Mutating a nanobody against a yeast cupin domain protein

The nanobody covered a surface made mostly of loops on an (S)-ureidoglycine aminohydrolase cupin domain-containing protein from Saccharomycetales. The patch took in a proline-rich loop near the start of the target chain, the strand that follows it, and the C-terminal tail. No binding measurements enter this account, and every structure and outcome is a prediction.

Target sequence: MPLTYKKRSEAYEVTPPQIAPNSFLGDVIASETSKEEQITGGFYKVIPGEPLTYTYGYDELKIVLEVNNGTFTVTDEEGTTVDAKPGDVLYFKKGSTITFKVEGGEDAYAYNFYAGKKYFGQV

Starting nanobody: QVQLQESGGGLVQAGGSLRLSCAASGSTDEFDQAGWYRQAPGKQREFVAISIQQNIRYAGSVKGRFTISRDNAKNTVYLQMNSLEPEDTAVYYCNVLVGTKYYWGQGTQVTVSA

Modelled complex:
């Protein structure tokens, strides 16, 4: 099938598993190719807490879908920091080290969709 | 197609230990990701520990007391819980990624009495 379809109830509305104190991440869709050629998409939710610092083993694009009751900052290893807002698009180069942080009250969060040149489940 | 069976929960006194197991059946594929989560009465499900490839992370409240491990040959993930406290009382769930799907266990009750 050339088209693979995931409903909102199978994608956007599924809370990804928590992978760190401040971060929830989970893949939902990938191309049906060899692992080396795969493009994979998923969702990333971030809440207040110990910031996640992550070194990318692949190239990834991210669009910010929601930022609620707080601020969402994304910082690279050179100290460039952006205050990311809904609709913003971010590119993470393979090899970059990025810190993701949300500040705010207990109900603050940011929610993102990403697509990366990675196999399903690669982190 | 994959089914998870959690075991090892129960009633234990504070300071005691328990070892939880989560065994997968219905697949021969290794876990790409395996983790433990818990839900106390009146609270949201929270992160306890996760093993992603070679990376292991813990919630701050359990670090140093709990140890996640896995046996890929048996498709099983473990949580060794030492120095248990009443605040550790919860239903504990395992979550695994096999192939392109995330699976949750039914949960096992851990009760820590003072």
């Amino acid at each position: 099938m050339p088209l693979t379809y995931k409903k909102r109830s199978e994608a956007y509305e599924v809370t990804p598993p928590q992978i760190a104190p401040n971060s929830f991440l989970g893949d939902v869709i990938a191309s049906e190719t060899s692992k080396e050629e795969q493009i994979t998409g998923g969702f990333y939710k971030v809440i207040p807490g110990e910031p996640l610092t992550y070194t990318y083993g692949y190239d990834e694009l991210k669009i910010v879908l929601e930022v609620n009751n707080g601020t969402f900052t994304v910082t690279d290893e050179e100290g460039t920091t952006v205050d990311a807002k809904p609709g913003d698009v971010l590119y993470f180069k393979k090899g970059s080290t990025i810190t993701f942080k949300v500040e705010g009250g207990e109900d603050a969060y940011a929610y993102n969709f990403y697509a990366g040149k990675k196999y399903f489940g690669q982190v | 197609q994959v089914q998870l069976q959690e075991s090892g929960g129960g009633l234990v006194q504070a300071g005691g230990s328990l070892r939880l197991s989560c065994a997968a059946s219905g697949s021969t594929d290794e876990f790409d990701q395996a983790g433990w989560y818990r839900q106390a009465p009146g609270k949201q499900r929270e992160f306890v520990a996760i093993s992603i490839q070679q990376n292991i992370r813990y919630a701050g409240s359990v670090k140093g007391r709990f140890t996640i491990s896995r046996d890929n040959a048996k498709n099983t993930v473990y949580l060794q819980m030492n120095s248990l406290e009443p605040e550790d009382t919860a239903v504990y769930y395992c979550n695994v990624l096999v192939g392109t799907k995330y699976y949750w266990g039914q949960g096992t009750q851990v009760t820590v009495s003072a």

Residues were numbered sequentially along each chain, with no antibody numbering scheme. Each variant was built from and compared with the parent, meaning the best design up to that point. Mutations were always in the binder.

In the starting model, binder framework residues Y37 and F47 met target Q18, with F47 also lying against target I19 and A20. The binder's CDR2 spanned the same loop and the tail, while its CDR3 reached target P17, G26, D27 and F120.

The first variant, I52W in CDR2, underperformed in silico. Binder I52 had rested against target I19 and V123, where the loop and the tail come together. With tryptophan there, the nanobody could not be placed reliably. The indole may have been too bulky for a space that had held an aliphatic side chain.

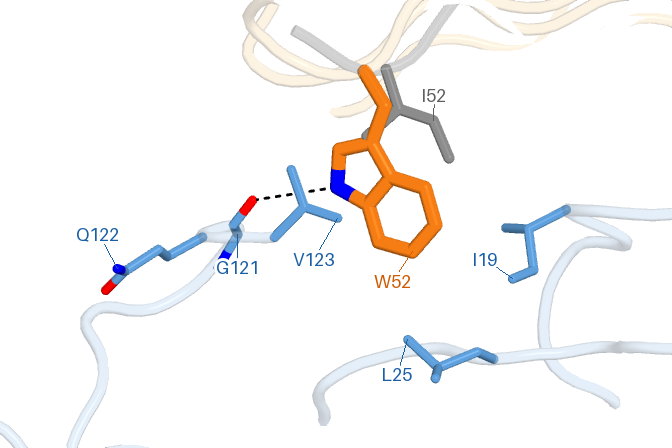
I52W near target I19, L25 and V123, with the old side chain in gray, the new one in orange and target residues in blue. Only one of the repeated predictions is pictured each time, with dashes for its possible hydrogen bonds; a bond that most other predictions lack is treated as absent in the text.

Y102L, in CDR3, was predicted to be very harmful. The binder's tyrosine had lain against target P17 and G26 and hydrogen-bonded to the backbone of target D27. Leucine remained hydrophobic but offered neither a flat ring nor a hydroxyl, and the model found no dependable binding position. Aromatic rings often sit well against proline and glycine, so greasiness alone was probably insufficient.

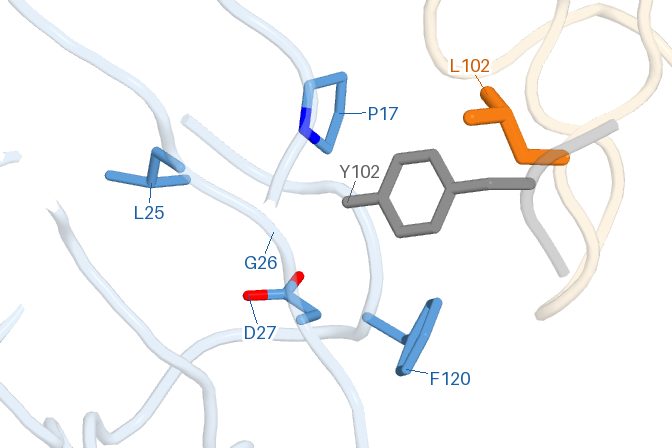
Y102L beside target P17, G26 and D27.

L97M and Y102I were introduced together, and the pair greatly underperformed in silico. Binder L97, also in CDR3, had leaned on target F120. Methionine could in principle do likewise, whereas isoleucine lacked the tyrosine's ring and polar tip. The docking was too uncertain to read new contacts, and this variant alone could not divide the loss between the mutations.

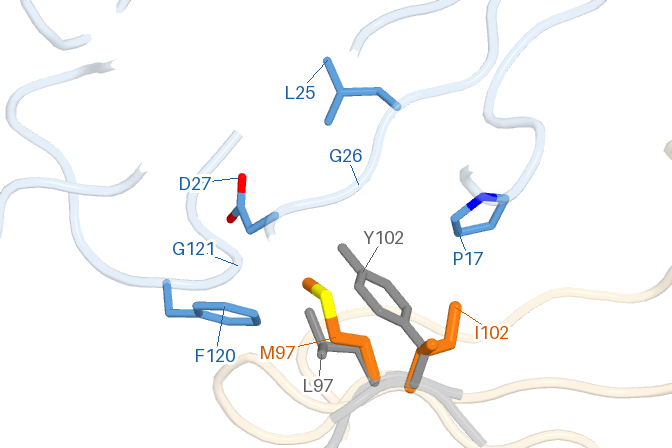
L97M and Y102I laid onto the parent's pose, near target P17, D27 and F120.

Y102I by itself was also predicted to be very harmful, and again no trustworthy complex emerged. This mutation was therefore enough to cause a large loss without L97M. A short, branched side chain seemed a poor substitute for a ring that had extended across target P17 and G26 toward D27.

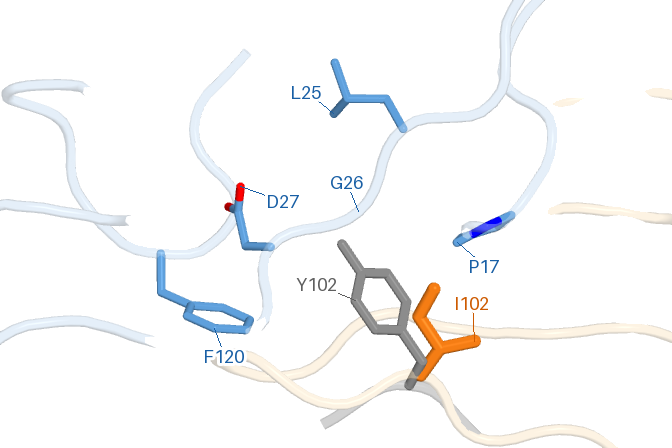
Y102I laid onto the parent's pose, facing target P17, G26 and D27.

The combination of L97Y and Y102D underperformed by a wide margin in silico. It put an aromatic ring at the position that had touched target F120, and a short acid where the original tyrosine had been. Aspartate offered little surface to target P17 and might have been repelled by target D27, though the placement was too doubtful to confirm this. The effect of L97Y alone remained unknown.

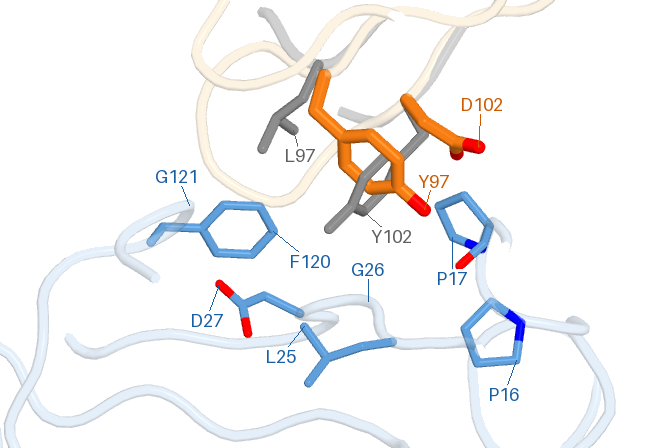
L97Y and Y102D laid onto the parent's pose, among target P17, G26, D27 and F120.

Back in CDR2, Q53I was predicted to be harmful. The binder's glutamine had hydrogen-bonded to target Y119 and rested against target V123. An isoleucine side chain cannot hydrogen-bond, and the variant had no well-defined position on the target. This part of the tail appeared to call for a polar partner.

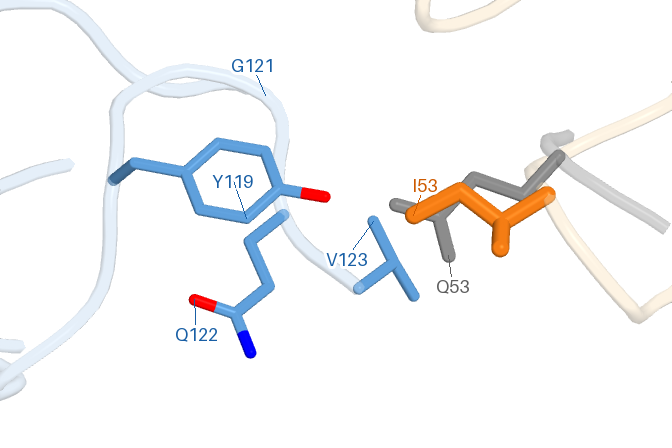
Q53I next to target Y119, Q122 and V123.

R57G underperformed in silico as well. In the parent, this CDR2 arginine had hydrogen-bonded to the backbone of target I19 and touched target A20. Glycine removed the side chain altogether, and the predicted docking became unreliable. Lost coverage of the target loop or a more flexible binder backbone could each have contributed.

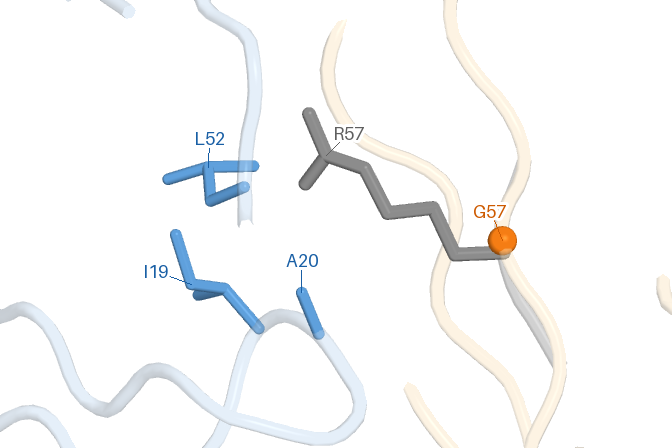
R57G near target I19, A20 and L52.

With Y102K, the prediction was one of substantial harm. Lysine had length and a charge that might complement target D27, yet no credible binding geometry resulted. The tyrosine's bond had been to that residue's backbone, and a flexible, charged chain apparently could not stand in for the ring against target P17 and G26.

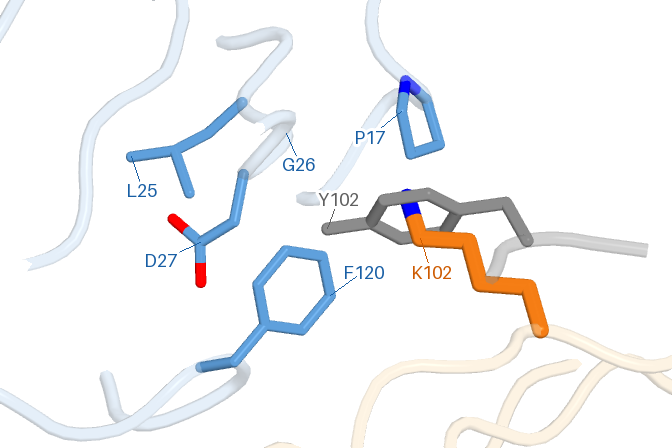
Y102K alongside target P17, G26 and D27.

I52L and Q53N together outperformed the parent in silico. Binder L52 kept the contact with target V123 but not the one with I19. Binder N53 exchanged the glutamine's bond to target Y119 for hydrogen bonds to the backbone of target G121 and V123, and it lay against Q122. Elsewhere, binder Q33 in CDR1 gained a hydrogen bond to the target G121 backbone, while binder R57 lost its bond to target I19.

A closer hold on the tail's main chain was a plausible source of the gain, although neither mutation was tested separately. Both were carried forward in the new parent.

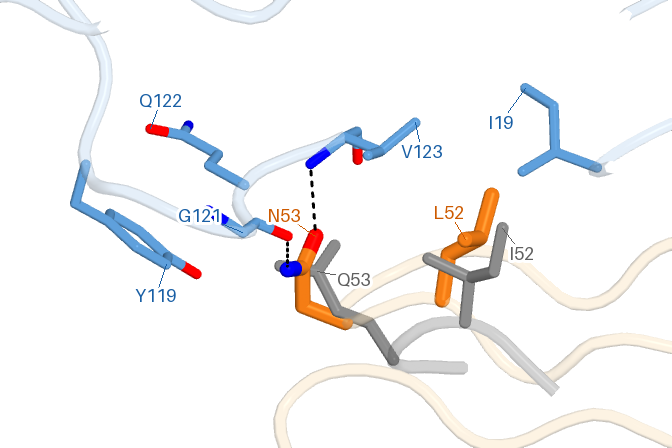
I52L and Q53N with target I19 and the tail residues Y119, G121, Q122 and V123.

R57F was predicted to be harmless, performing about as well as the parent. By then the binder's arginine only grazed target I19, A20, L52, T53 and Y54. Phenylalanine made fuller contact with target I19, A20 and L52, but binder F47 lost a contact with target P21. These changes may have offset each other. The position evidently tolerated a large hydrophobic side chain in this parent, and the arginine was kept.

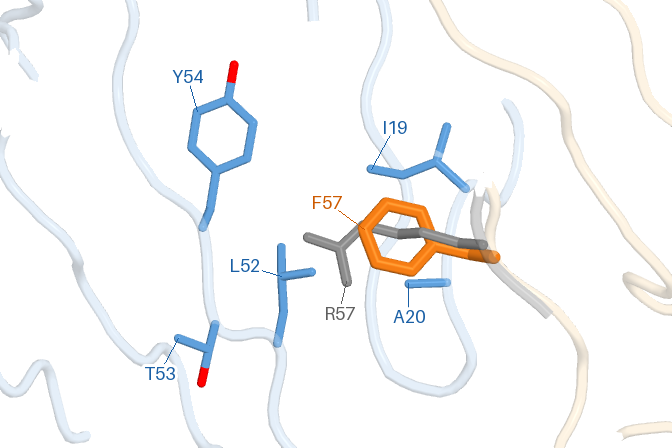
R57F among target I19, A20, L52, T53 and Y54.

T100R, in CDR3, strongly outperformed the parent in silico. The binder's threonine had simply touched target F120. Arginine preserved that contact, extended to hydrogen-bond with the backbone of target A30 and S31, and formed a salt bridge with target E32. Binder R57 also regained its contact and backbone hydrogen bond with target I19, while binder N53 lost its bond to target G121.

Arginine probably suited the site because its long stem could stay against the phenyl ring while its positive tip reached carbonyl oxygens and an acid beyond the range of threonine. T100R joined I52L and Q53N in the parent.

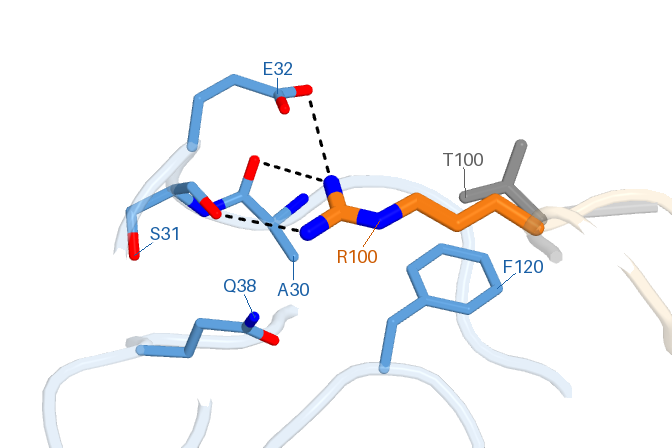
T100R with target A30, S31, E32 and F120.

The next variant, N53W, was predicted to be harmful. The binder's asparagine had hydrogen-bonded to the backbone of target V123, whereas tryptophan only brushed target Y119. Binder R57 also lost its hold on target I19. The large ring thus gave up a specific polar interaction for very little packing, and may have shifted the rest of CDR2.

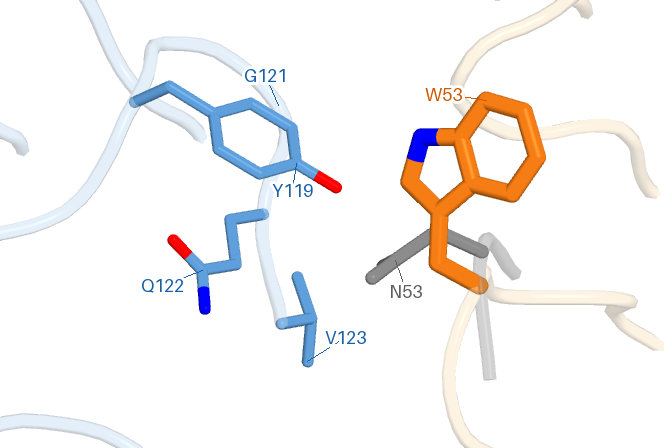
N53W beside target Y119, G121, Q122 and V123.

Y102K, tried again in the current parent, underperformed severely in silico. The binder's tyrosine had still been touching target P17 and bonding to the D27 backbone, and with lysine the complex could not be modelled with confidence. The gains in CDR2 and at binder position 100 did not appear to make the tyrosine dispensable.

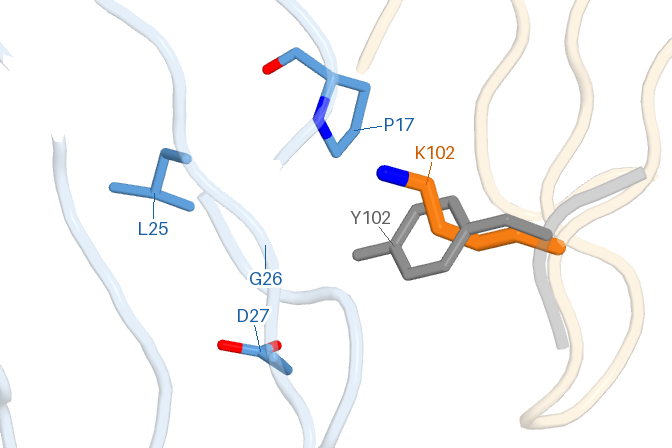
Y102K laid onto the parent's pose, near target P17, L25, G26 and D27.

Y102M was likewise predicted to do great harm. Methionine was long, uncharged and able to mould itself to a hydrophobic surface, but it too left the docking unresolved. Lysine's charge was therefore unlikely to be the whole problem. What all the replacements lacked was the rigid aromatic ring and hydroxyl that had faced target P17 and D27.

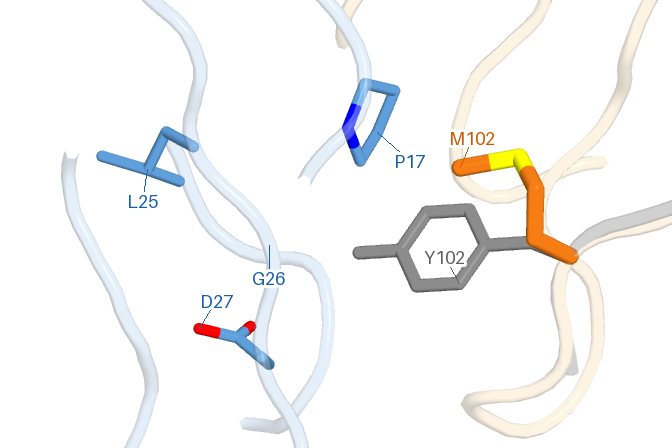
Y102M laid onto the parent's pose, opposite target P17, G26 and D27.

In CDR1, Q33N underperformed in silico. Asparagine retained the hydrogen bond that the binder's glutamine had made to the backbone of target G121, so the local contact did not explain the result. Farther away, binder R57 lost its contact and bond with target I19, and binder Y102 lost its bond to target D27. Keeping the G121 bond with a shorter side chain may have drawn the nanobody slightly out of position.

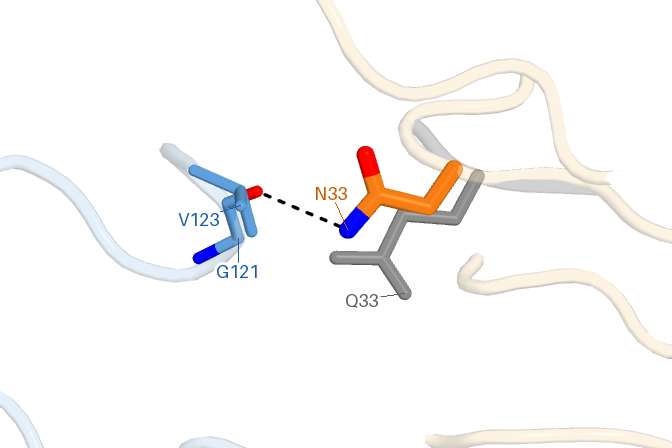
Q33N near target G121 and V123.

Pairing N95M with Y102K was predicted to be very harmful. Binder N95, in CDR3, had only skimmed target P17, and methionine made no consistent contact with the target. This time the lysine could be placed, but it scarcely reached target P17 and made no bond to D27. Binder Y37 also lost its packing against target Q18, and binder R57 its bond to target I19. Y102K alone had already caused a large loss, so N95M offered no rescue, but its own effect could not be separated out.

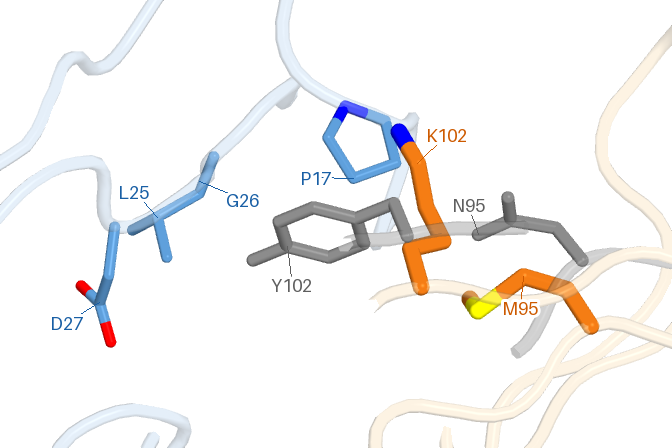
N95M and Y102K with target P17, L25, G26 and D27.

N53T outperformed the parent in silico. Binder T53 kept the hydrogen bond to the target V123 backbone and added packing against target Y119 and Q122. Around it, binder L52 recovered contact with target I19, binder Q54 formed a main-chain hydrogen bond with the backbone of target V123, and binder R57 settled against target L52. Some hydrogen bonds disappeared: binder F47 to target Q18, binder R57 to target I19, and binder Y102 to target D27.

Threonine's compact pairing of a hydroxyl and a methyl group probably let it bond and pack at once, which would also fit the poorer results with isoleucine and tryptophan. The mutation was kept.

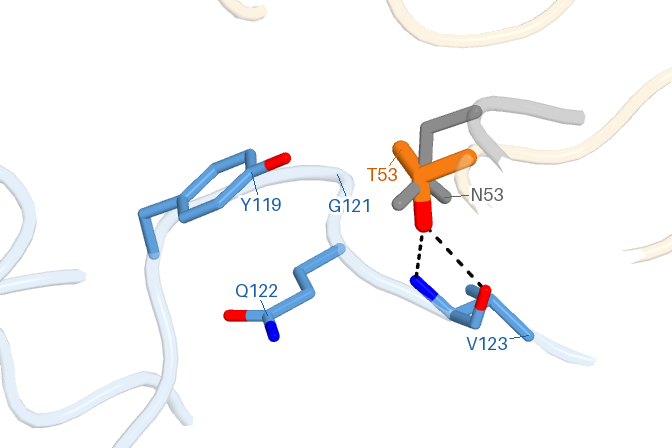
N53T against target Y119, G121, Q122 and V123.

That variant was the best overall. It differed from the starting nanobody by I52L, Q53T and T100R, far outperformed it in silico, and had a confidently predicted interface.

Final nanobody: QVQLQESGGGLVQAGGSLRLSCAASGSTDEFDQAGWYRQAPGKQREFVAISLTQNIRYAGSVKGRFTISRDNAKNTVYLQMNSLEPEDTAVYYCNVLVGRKYYWGQGTQVTVSA

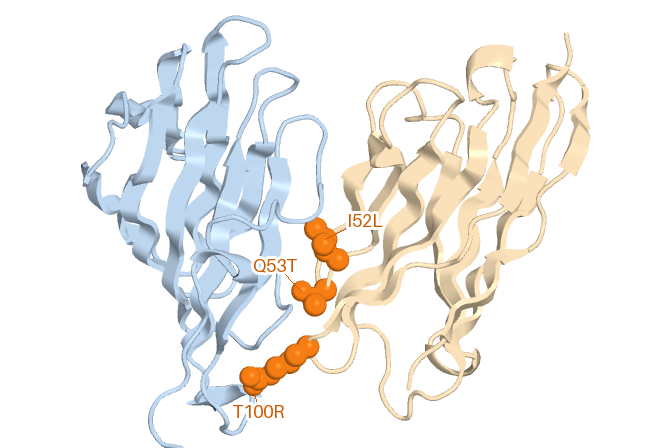
The whole final complex, with the target in pale blue, the binder in pale orange and the side chains that differ from the start as orange spheres.

Taken together, the predictions favored a binder that held both the target's P17 to A20 loop and its tail. On the loop, binder Y37, F47 and I50 supplied aromatic and aliphatic packing, with Y37 also bonding to the target Q18 backbone, although none of them was varied. Tyrosine was strongly favored at binder position 102, against target P17. Its bond to target D27 was absent from the final model, which suggests that the ring mattered most, but no other aromatic residue was tried.

At the tail, the predictions favored polar groups that could meet exposed backbone: glutamine at binder position 33 for target G121, and a small polar residue at 53, preferably threonine, for target V123. Binder Q54 and N55 also bonded to the V123 backbone in the final model. A medium-sized aliphatic residue suited binder position 52, between target I19 and V123. Binder L97 and R100 covered target F120, and the arginine also reached the backbone of target A30 and S31, though its salt bridge to E32 was not evident in the final model. Binder position 57 accepted arginine or phenylalanine.

The changes that the predictions disfavored were tryptophan at binder position 52, isoleucine or tryptophan at 53, glycine at 57, a shorter amide at 33 and, above all, an aliphatic or charged residue in place of Y102.